# Fitting a nanobody to a charged surface of precorrin-2 dehydrogenase

A surface that mixes charged side chains with exposed backbone poses a problem of exchange: each polar group a binder covers gives up water and needs a new partner. The site considered here, on precorrin-2 dehydrogenase from Armatimonadota, is such a surface, with arginines and carboxylates set among glycines and alanines. All structures and binding effects below are predictions, as none of these nanobodies has been made or assayed.

Target sequence: MAPLYPIGLRVRGRRCVVVGGGAVGERRVRALLEAGADVGVVAPRVTDTLSDLIHDGDAAHINAAFRPEHLDGAFLVIAATDRPDVNREVVRSARARGVLASLAARADGEEEEAGDFVTMAAVRRGDLLLALTTGGAGPALSARLKREMEKQFGTEWGSYVALLGEMRELVKQRYAGEPERATALRRLAAADGVRDRIAAGDAEGARAEALSCLS

Starting nanobody: QVQLQESGGGLVQAGGSLRLSCAASGNTDNINTMGWYRQAPGKEREFVAGISRTGFINYADSVKGRFTISRDNAKNTVYLQMNSLKPEDTAVYYCAVRVYSDSSSSRYIHYWGQGTQVTVSS

The two are predicted to dock like this:
Amino acid sequence: MAPLYPIGLRVRGRRCVVVGGGAVGERRVRALLEAGADVGVVAPRVTDTLSDLIHDGDAAHINAAFRPEHLDGAFLVIAATDRPDVNREVVRSARARGVLASLAARADGEEEEAGDFVTMAAVRRGDLLLALTTGGAGPALSARLKREMEKQFGTEWGSYVALLGEMRELVKQRYAGEPERATALRRLAAADGVRDRIAAGDAEGARAEALSCLS
Amino acid sequence: QVQLQESGGGLVQAGGSLRLSCAASGNTDNINTMGWYRQAPGKEREFVAGISRTGFINYADSVKGRFTISRDNAKNTVYLQMNSLKPEDTAVYYCAVRVYSDSSSSRYIHYWGQGTQVTVSS
């Protein structure tokens, strides 16, 4: 498989299309909505969950079979049907229009060149985002690795990352030069005690320890 | 905070037309969907039409083909052209916007107008 360049896409307010109303399409729609995208679903049938999202006005429904015009103005498209011929037409149409495309419904090792990006398993803890792909080794390995990352990076990591962001602004004010800032930030990032205090529910102690790392 | 200013309601005979408009002001950067709901006496509020920032449109089945929603993003204004009006369309029509919340990525915050009465006489 060709190597991937890892990126985080800002999709907030961007026009995103999902072709396919089954379980795969539903998962992709929900993920895009969580990232704030303006989402439309192209499918003649949709799951009950998608129907609820459409009824509530969270996502739009183009109740039709795919046509290339459905990609007009789109930032990206995800091909998520159970029809390989439809999925290929979606990707081909997207390339002709300069629309980023992903093939989400790959079942049997289709060529990776069918799309421009892949979606990855992800663990989110506030602003911390960990993402992984196994390059075709299968969803079971990805699910296992995701569970291992969730265990290693507990829920305290969200508050920890937020606190370190606040401290970075203080470092800019306190130190004039890049070498001194880098040293302070490395010391702060290495201070496991700060994270441990957050995990124990001691937010004030965590902040105090973070500040002491800046001395 | 988003403030909504509605206009265009009134009394009209069956078969007639009305055009509703609603201008949003305040913190409008995170508005995704603008739309219309209605509430008839003794009934629950129901969705009528919605239009997203990038132009996705949904209609309730009861109004498809008769109502047209449109949006001017530069003015943060949504319009509802209501044609072929029926007595069953009589209701208070509410402008609504859905705002994507930064603090709750899976939830929208709703802002509502005060409503405008549409009465369709037979």

Residues are numbered sequentially along each chain, without an antibody numbering scheme. The nanobody's second binding loop, CDR2, lies against the target strands bearing R15, D38 and A60, while CDR3 reaches target R12, E34 and D58. Each trial mutates the best design so far, called the template.

## Trial 1: N58F, S105A, Y108R

Binder N58 hydrogen-bonds to the backbone of target H61, S105 grazes target L33 and E34, and Y108 rests on target D58. Mutating all three is computed to be unfavorable. F58 lies against target G57, A59 and A60 but forfeits the hydrogen bond, while A105 and R108 find no lasting partner. The added nonpolar contact probably fails to repay these losses.

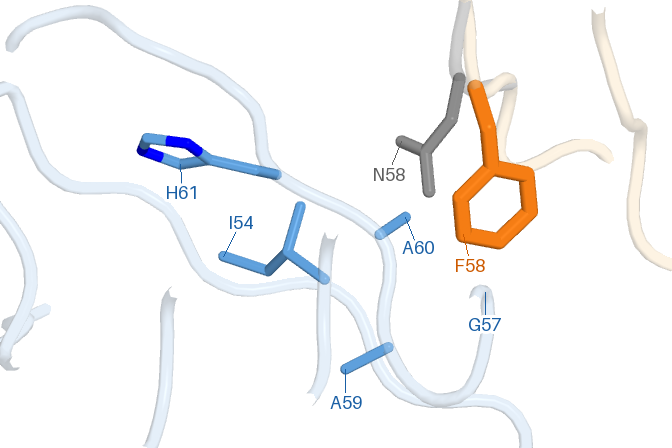
N58F beside target G57, A59, A60 and H61, with the old side chain gray, the new one orange and target residues blue. Here and below, any dashes link polar atoms that lie close in one sampled model; a bond that most other predictions lack is treated as absent in the text.

## Trial 2: S52A, R53T, S106L

Binder S52 hydrogen-bonds to target D38, which R53 only brushes; S106 has no regular partner. The variant is predicted to bind far more weakly. It adopts no reliable pose, so loss of the serine hydroxyl is only a candidate explanation.

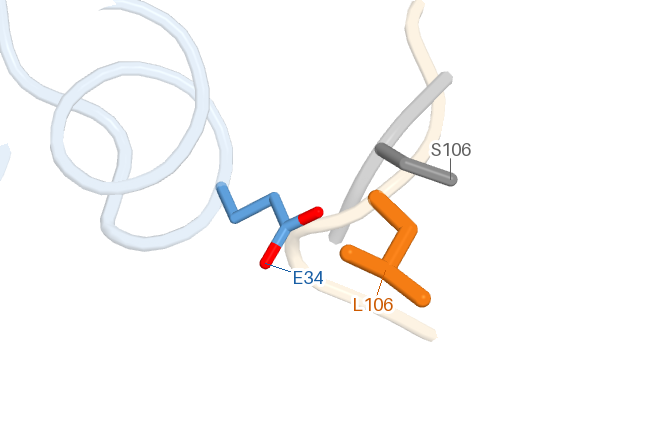
S106L near target E34, with the variant superimposed on the template's pose.

## Trial 3: S52A, S105T

The serine that bonds to target D38 again becomes alanine, now alongside a mutation at S105, on the fringe of target L33 and E34. The pair is computed to be strongly unfavorable. A52 still touches target D38, but hydrogen bonds from binder T54 to target R15 and D38, and from N30 to target R12, are lost. The hydroxyl may hold a wider polar network in register.

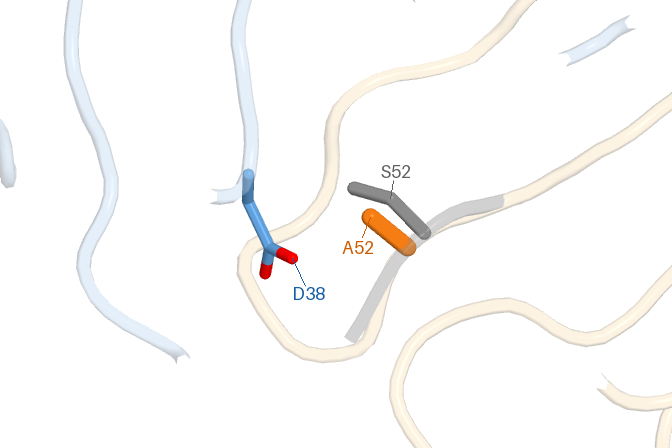
S52A beside target D38.

## Trial 4: R53N, R98Y

Binder R53 skims target D38, while R98 forms a salt bridge with target D58 and bonds to the backbone of target D56. Weaker binding is predicted for this variant. Y98 keeps the backbone bond and lies on target D56 and G57, and N53 stays peripheral. Losing the charge pair may contribute, although neither mutation is tested alone.

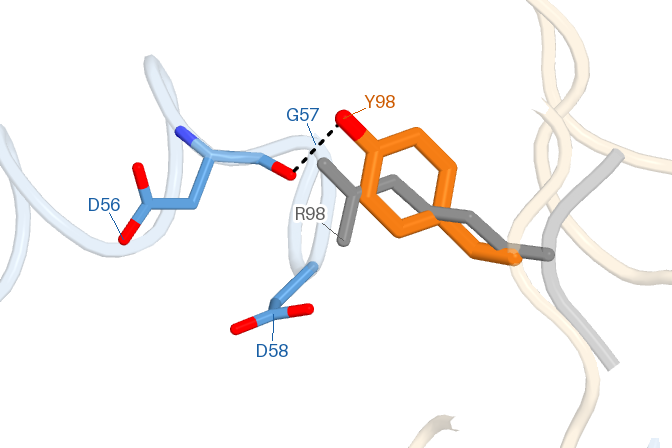
R98Y beside target D56, G57 and D58.

## Trial 5: T33S, F56I

Binder T33 lightly touches target G57, whereas F56 spreads across target R15, D38, V39, G40, A60 and I62. These mutations are computed to be highly unfavorable, and no dependable complex emerges. A branched isoleucine probably cannot cover the strands around target G40 as a flat ring does.

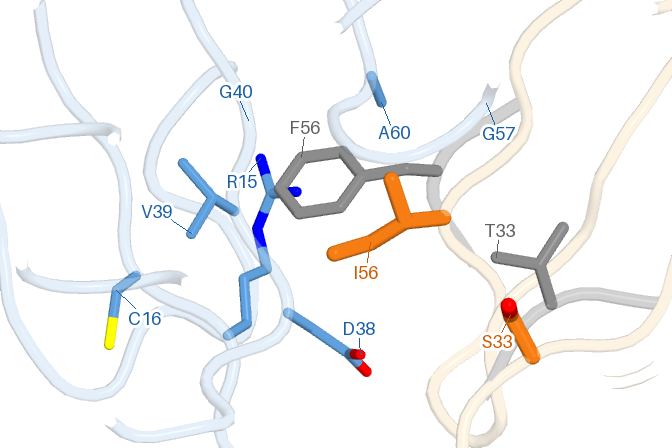
F56I and T33S with target R15, D38, G40, G57 and A60.

## Trial 6: S52R, Y100W, Y108I

Binder S52 bonds to target D38, and Y108 leans on target D58. Binder Y100 lies against target R12 and G36 and bonds to the backbone of target E34. The triple mutant is predicted to bind much more weakly, and its placement is uncertain. Arginine complements aspartate in charge but may be too long for the serine's space; either tyrosine mutation could also contribute.

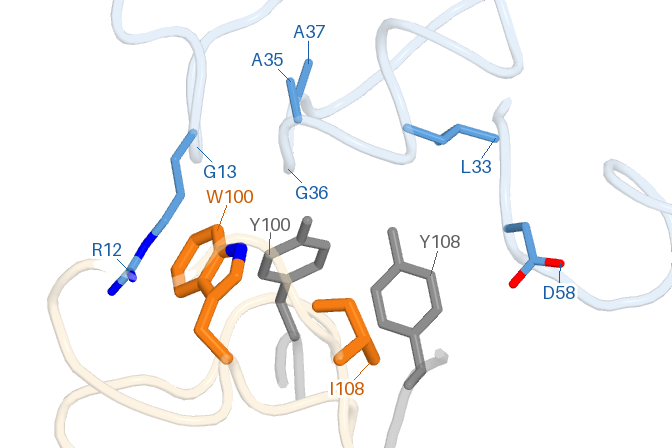
Y100W and Y108I with target R12, L33, G36 and D58.

## Trial 7: N30E, Y108H

Binder N30 hydrogen-bonds to target R12, and Y108 contacts target D58. Predicted binding is essentially unchanged, so the template stays. E30 lets go of the target and H108 only grazes target D58, while binder Y37 gains a bond to the backbone of target D56. Either the original contacts matter little or the new bond offsets them.

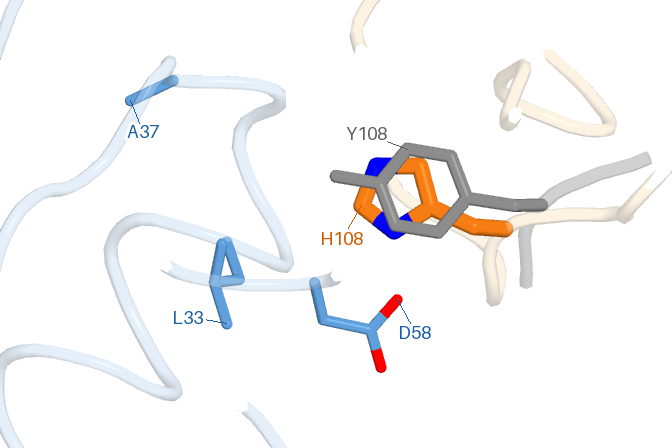
Y108H near target L33, A37 and D58.

## Trial 8: F56S, Y108K

Two binder rings are replaced: F56, over the strands around target G40, and Y108, beside target D58. The computed effect is strongly unfavorable. No trustworthy pose remains to inspect, but serine presumably leaves the phenylalanine's broad footprint uncovered, consistent with trial 5.

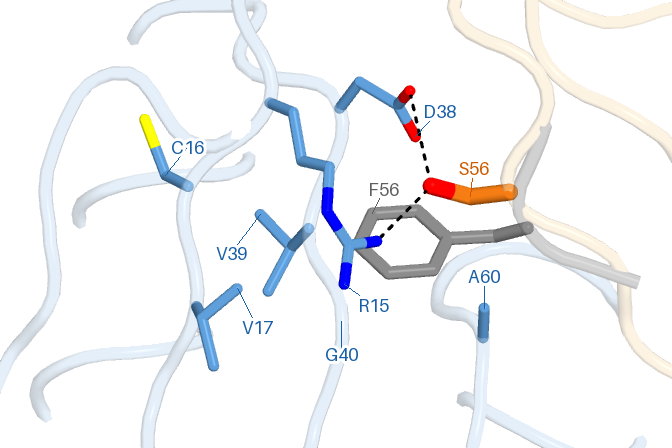
F56S with target R15, D38, V39, G40 and A60.

## Trial 9: N30D, T54Y

Binder N30 bonds to target R12, and T54 uses both backbone and side chain to bond to target R15 and D38. Far weaker binding is predicted, with no well-defined complex. A bulky tyrosine is unlikely to fit where threonine makes such close polar contacts.

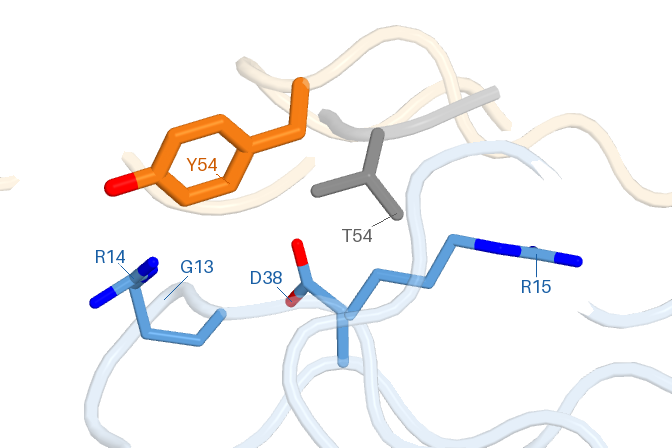
T54Y beside target G13, R14, R15 and D38.

## Trial 10: R98Y, Y100Q

Binder R98 pairs with target D58, and Y100 spans target R12, E34 and G36. The combination is computed to be roughly neutral and is not retained. Y98 rests on target D56 and G57, and Q100 bonds to the backbone of target L33. New packing by binder N32, S106 and R107 may compensate for the missing salt bridge.

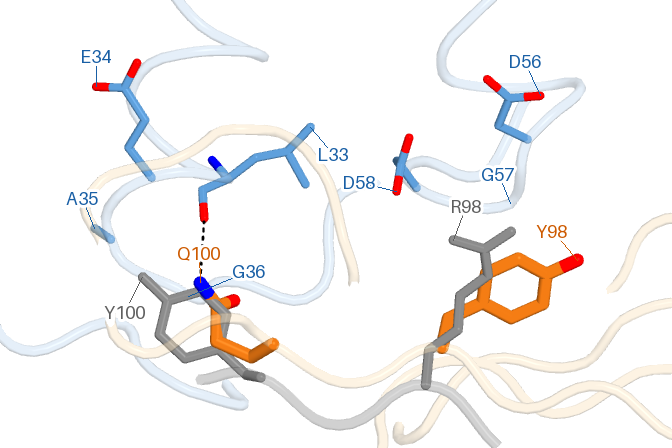
Y100Q and R98Y with target L33, E34, G36, D56 and D58.

## Trial 11: T54Q, D102Y

Binder T54 bridges target R15 and D38, while D102 forms a salt bridge with target R12. This variant is predicted to bind far more weakly. No pose can be assigned with confidence, but together with trial 9 the result suggests that position 54 cannot take a longer side chain, even a polar one.

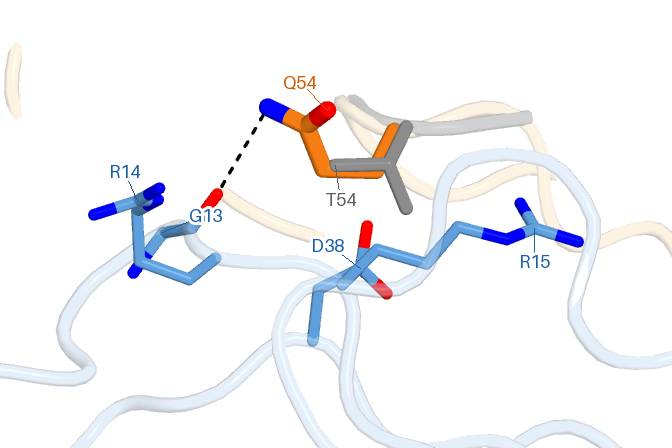
T54Q beside target G13, R14, R15 and D38.

## Trial 12: S101N, D102S

Binder S101 makes no persistent contact, and its neighbor D102 pairs with target R12. The mutations are computed to be favorable, and both enter the template. Neither new residue engages the target steadily. Elsewhere, binder N32 settles on target D38, Y100 packs against target E34, and Y37 bonds to the backbone of target D56. The loop may seat better without an exposed salt bridge that contributed little.

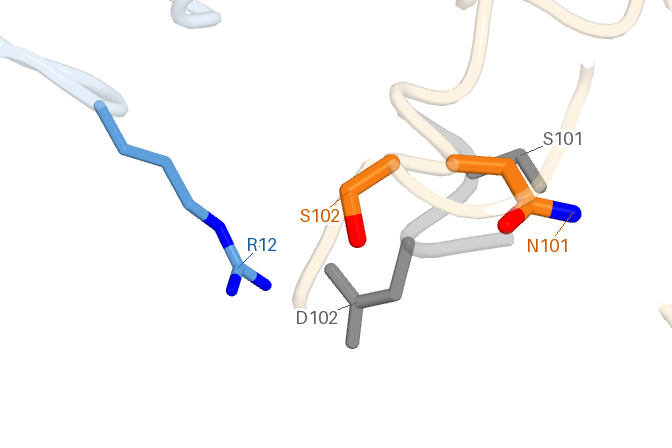
D102S and S101N near target R12.

## Trial 13: S52A, R98S

Binder S52 bonds to target D38, and R98 lies along target D56, G57 and D58, pairing with the last. Weaker binding is predicted than for the updated template. A52 scarcely reaches target D38, and binder T54 again loses a bond to target R15. Binder S98 and H110 both hydrogen-bond to target D58, apparently too little to replace the lost interactions.

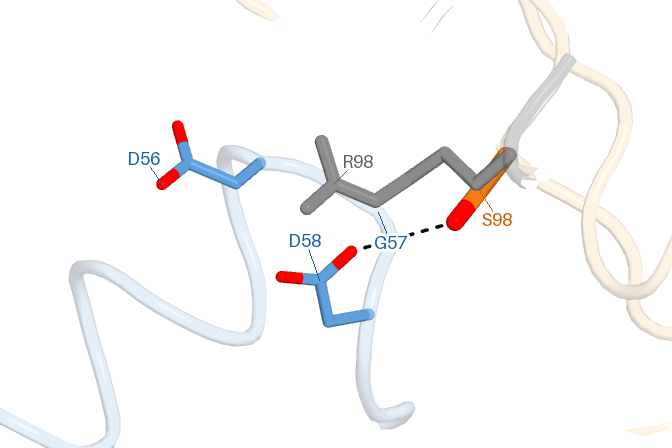
R98S beside target D56, G57 and D58.

## Trial 14: N58D, Y100F

Binder N58 and Y100 hydrogen-bond to the target backbone at H61 and E34, respectively. Their joint replacement is computed to be unfavorable. F100 preserves the ring's packing but has no hydroxyl to bond with, and the new aspartate only brushes target I54. Both backbone bonds disappear, and either loss could explain the result.

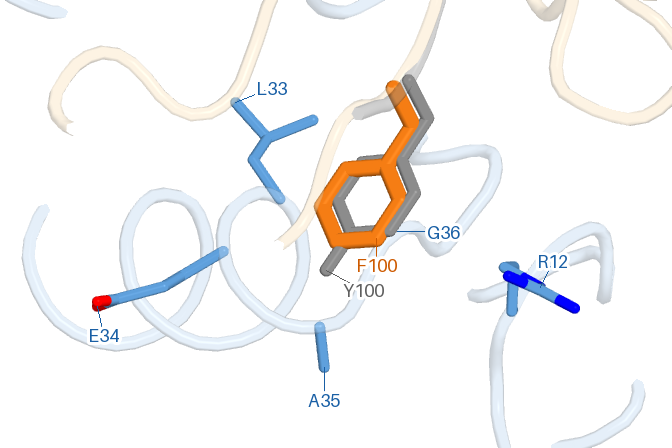
Y100F with target R12, E34, A35 and G36.

## Trial 15: T33M, S106G

In the current template, binder T33 bonds to the backbone of target G57, and S106 has no stable contact. The variant is predicted to bind more tightly and becomes the template. M33 packs against target G57, G106 grazes target L33 and E34, and Y108 regains target D58, though some contacts lapse, including binder Y37's bond to target D56. Methionine may cover the glycine better, or the added flexibility may help CDR3 settle.

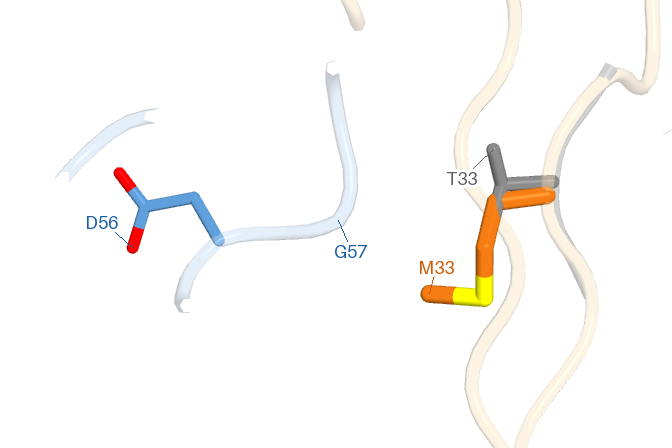
T33M beside target D56 and G57.

## Trial 16: S104G, Y108R, H110T

Binder Y108 now rests on target L33 and D58, H110 skims target D56, and S104 lacks a steady partner. This set is computed to be unfavorable. R108 touches target D58 without forming a salt bridge and loses target L33, while binder Y100 gives up its bond to target E34. A ring may suit this partly nonpolar patch better than a flexible cation.

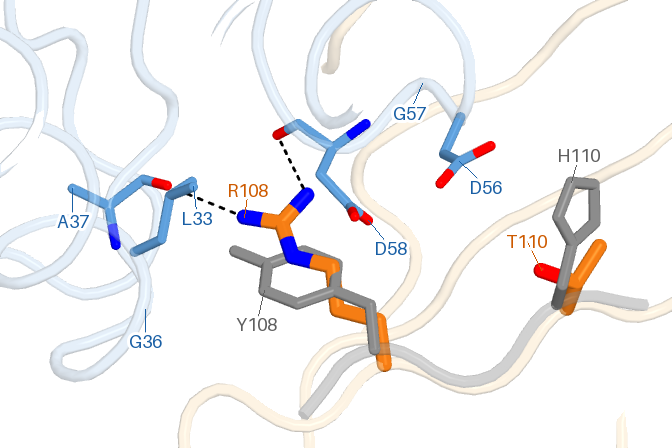
Y108R and H110T with target L33, D56 and D58.

## Trial 17: R53K, R98K, H110T

Binder R53 brushes target G13 and D38, H110 brushes target D56, and R98 engages target D56, G57 and D58. Tighter binding is predicted, and all three mutations are carried forward. K98 preserves the salt bridge and backbone bond, K53 remains marginal, and T110 has no lasting contact. These nearly unchanged contacts do not explain the gain.

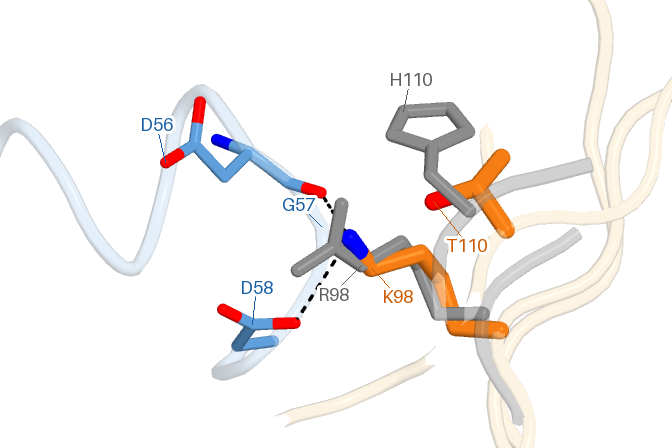
R98K and H110T beside target D56, G57 and D58.

## Trial 18: Y100L, G106E

Binder Y100 covers target R12, E34, A35 and G36, and G106 sits at the edge of target L33 and E34. The double mutant is predicted to bind more weakly. L100 retains only target R12 and G36 and loses the backbone bond, while E106 finds no partner. The smaller footprint is a plausible cause, as is repulsion between the new glutamate and target E34.

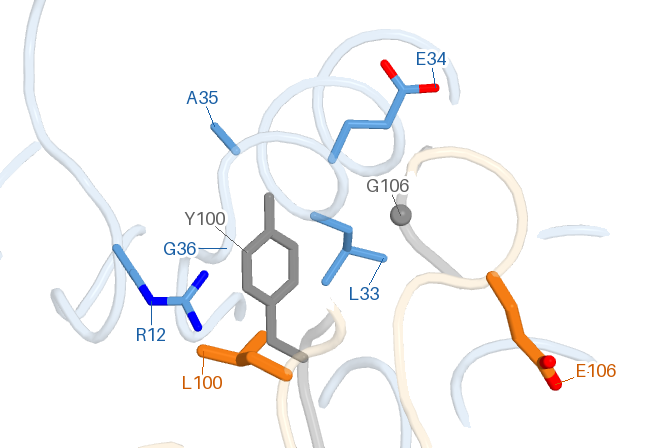
Y100L and G106E with target R12, L33, E34, A35 and G36.

## The resulting design and what the site favors

The best design is that of trial 17, which carries T33M, R53K, R98K, S101N, D102S, S106G and H110T. It is predicted to bind far more tightly than the starting nanobody, through a confidently modelled interface.

Final nanobody: QVQLQESGGGLVQAGGSLRLSCAASGNTDNINMMGWYRQAPGKEREFVAGISKTGFINYADSVKGRFTISRDNAKNTVYLQMNSLKPEDTAVYYCAVKVYNSSSSGRYITYWGQGTQVTVSS

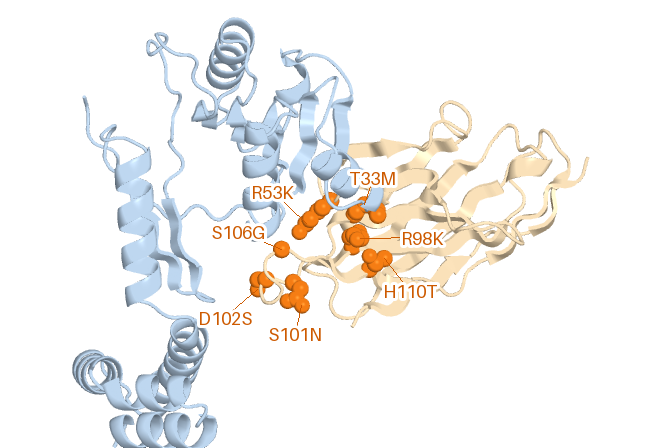
The whole final complex, with the target pale blue, the binder pale orange and side chains that differ from the start as orange spheres.

The predictions favor an intact CDR2 core. Small hydroxyl residues at binder positions 52 and 54 satisfy target D38, with T54 also engaging target R15. A flat aromatic ring at binder position 56 covers the strands around target G40, and an amide at position 58 bonds to the backbone of target H61. Every variant altering this core is predicted to bind more weakly, although each carries other mutations too.

In CDR3, the favored arrangement is a cation at position 98 facing target D58, tyrosine at 100 bonding to the backbone of target E34, and a ring at 108 against target L33 and D58. These preferences are softer, since some combinations replace them at no computed cost. The predicted gains come from grouped mutations that leave the core untouched, including methionine at binder position 33, a small neutral residue at 102 and glycine at 106. The predictions argue against adding bulk at binder positions 52 and 54, removing the hydroxyl at 52 or the ring at 56, and abandoning hydrogen bonds to the target backbone without compensating contacts.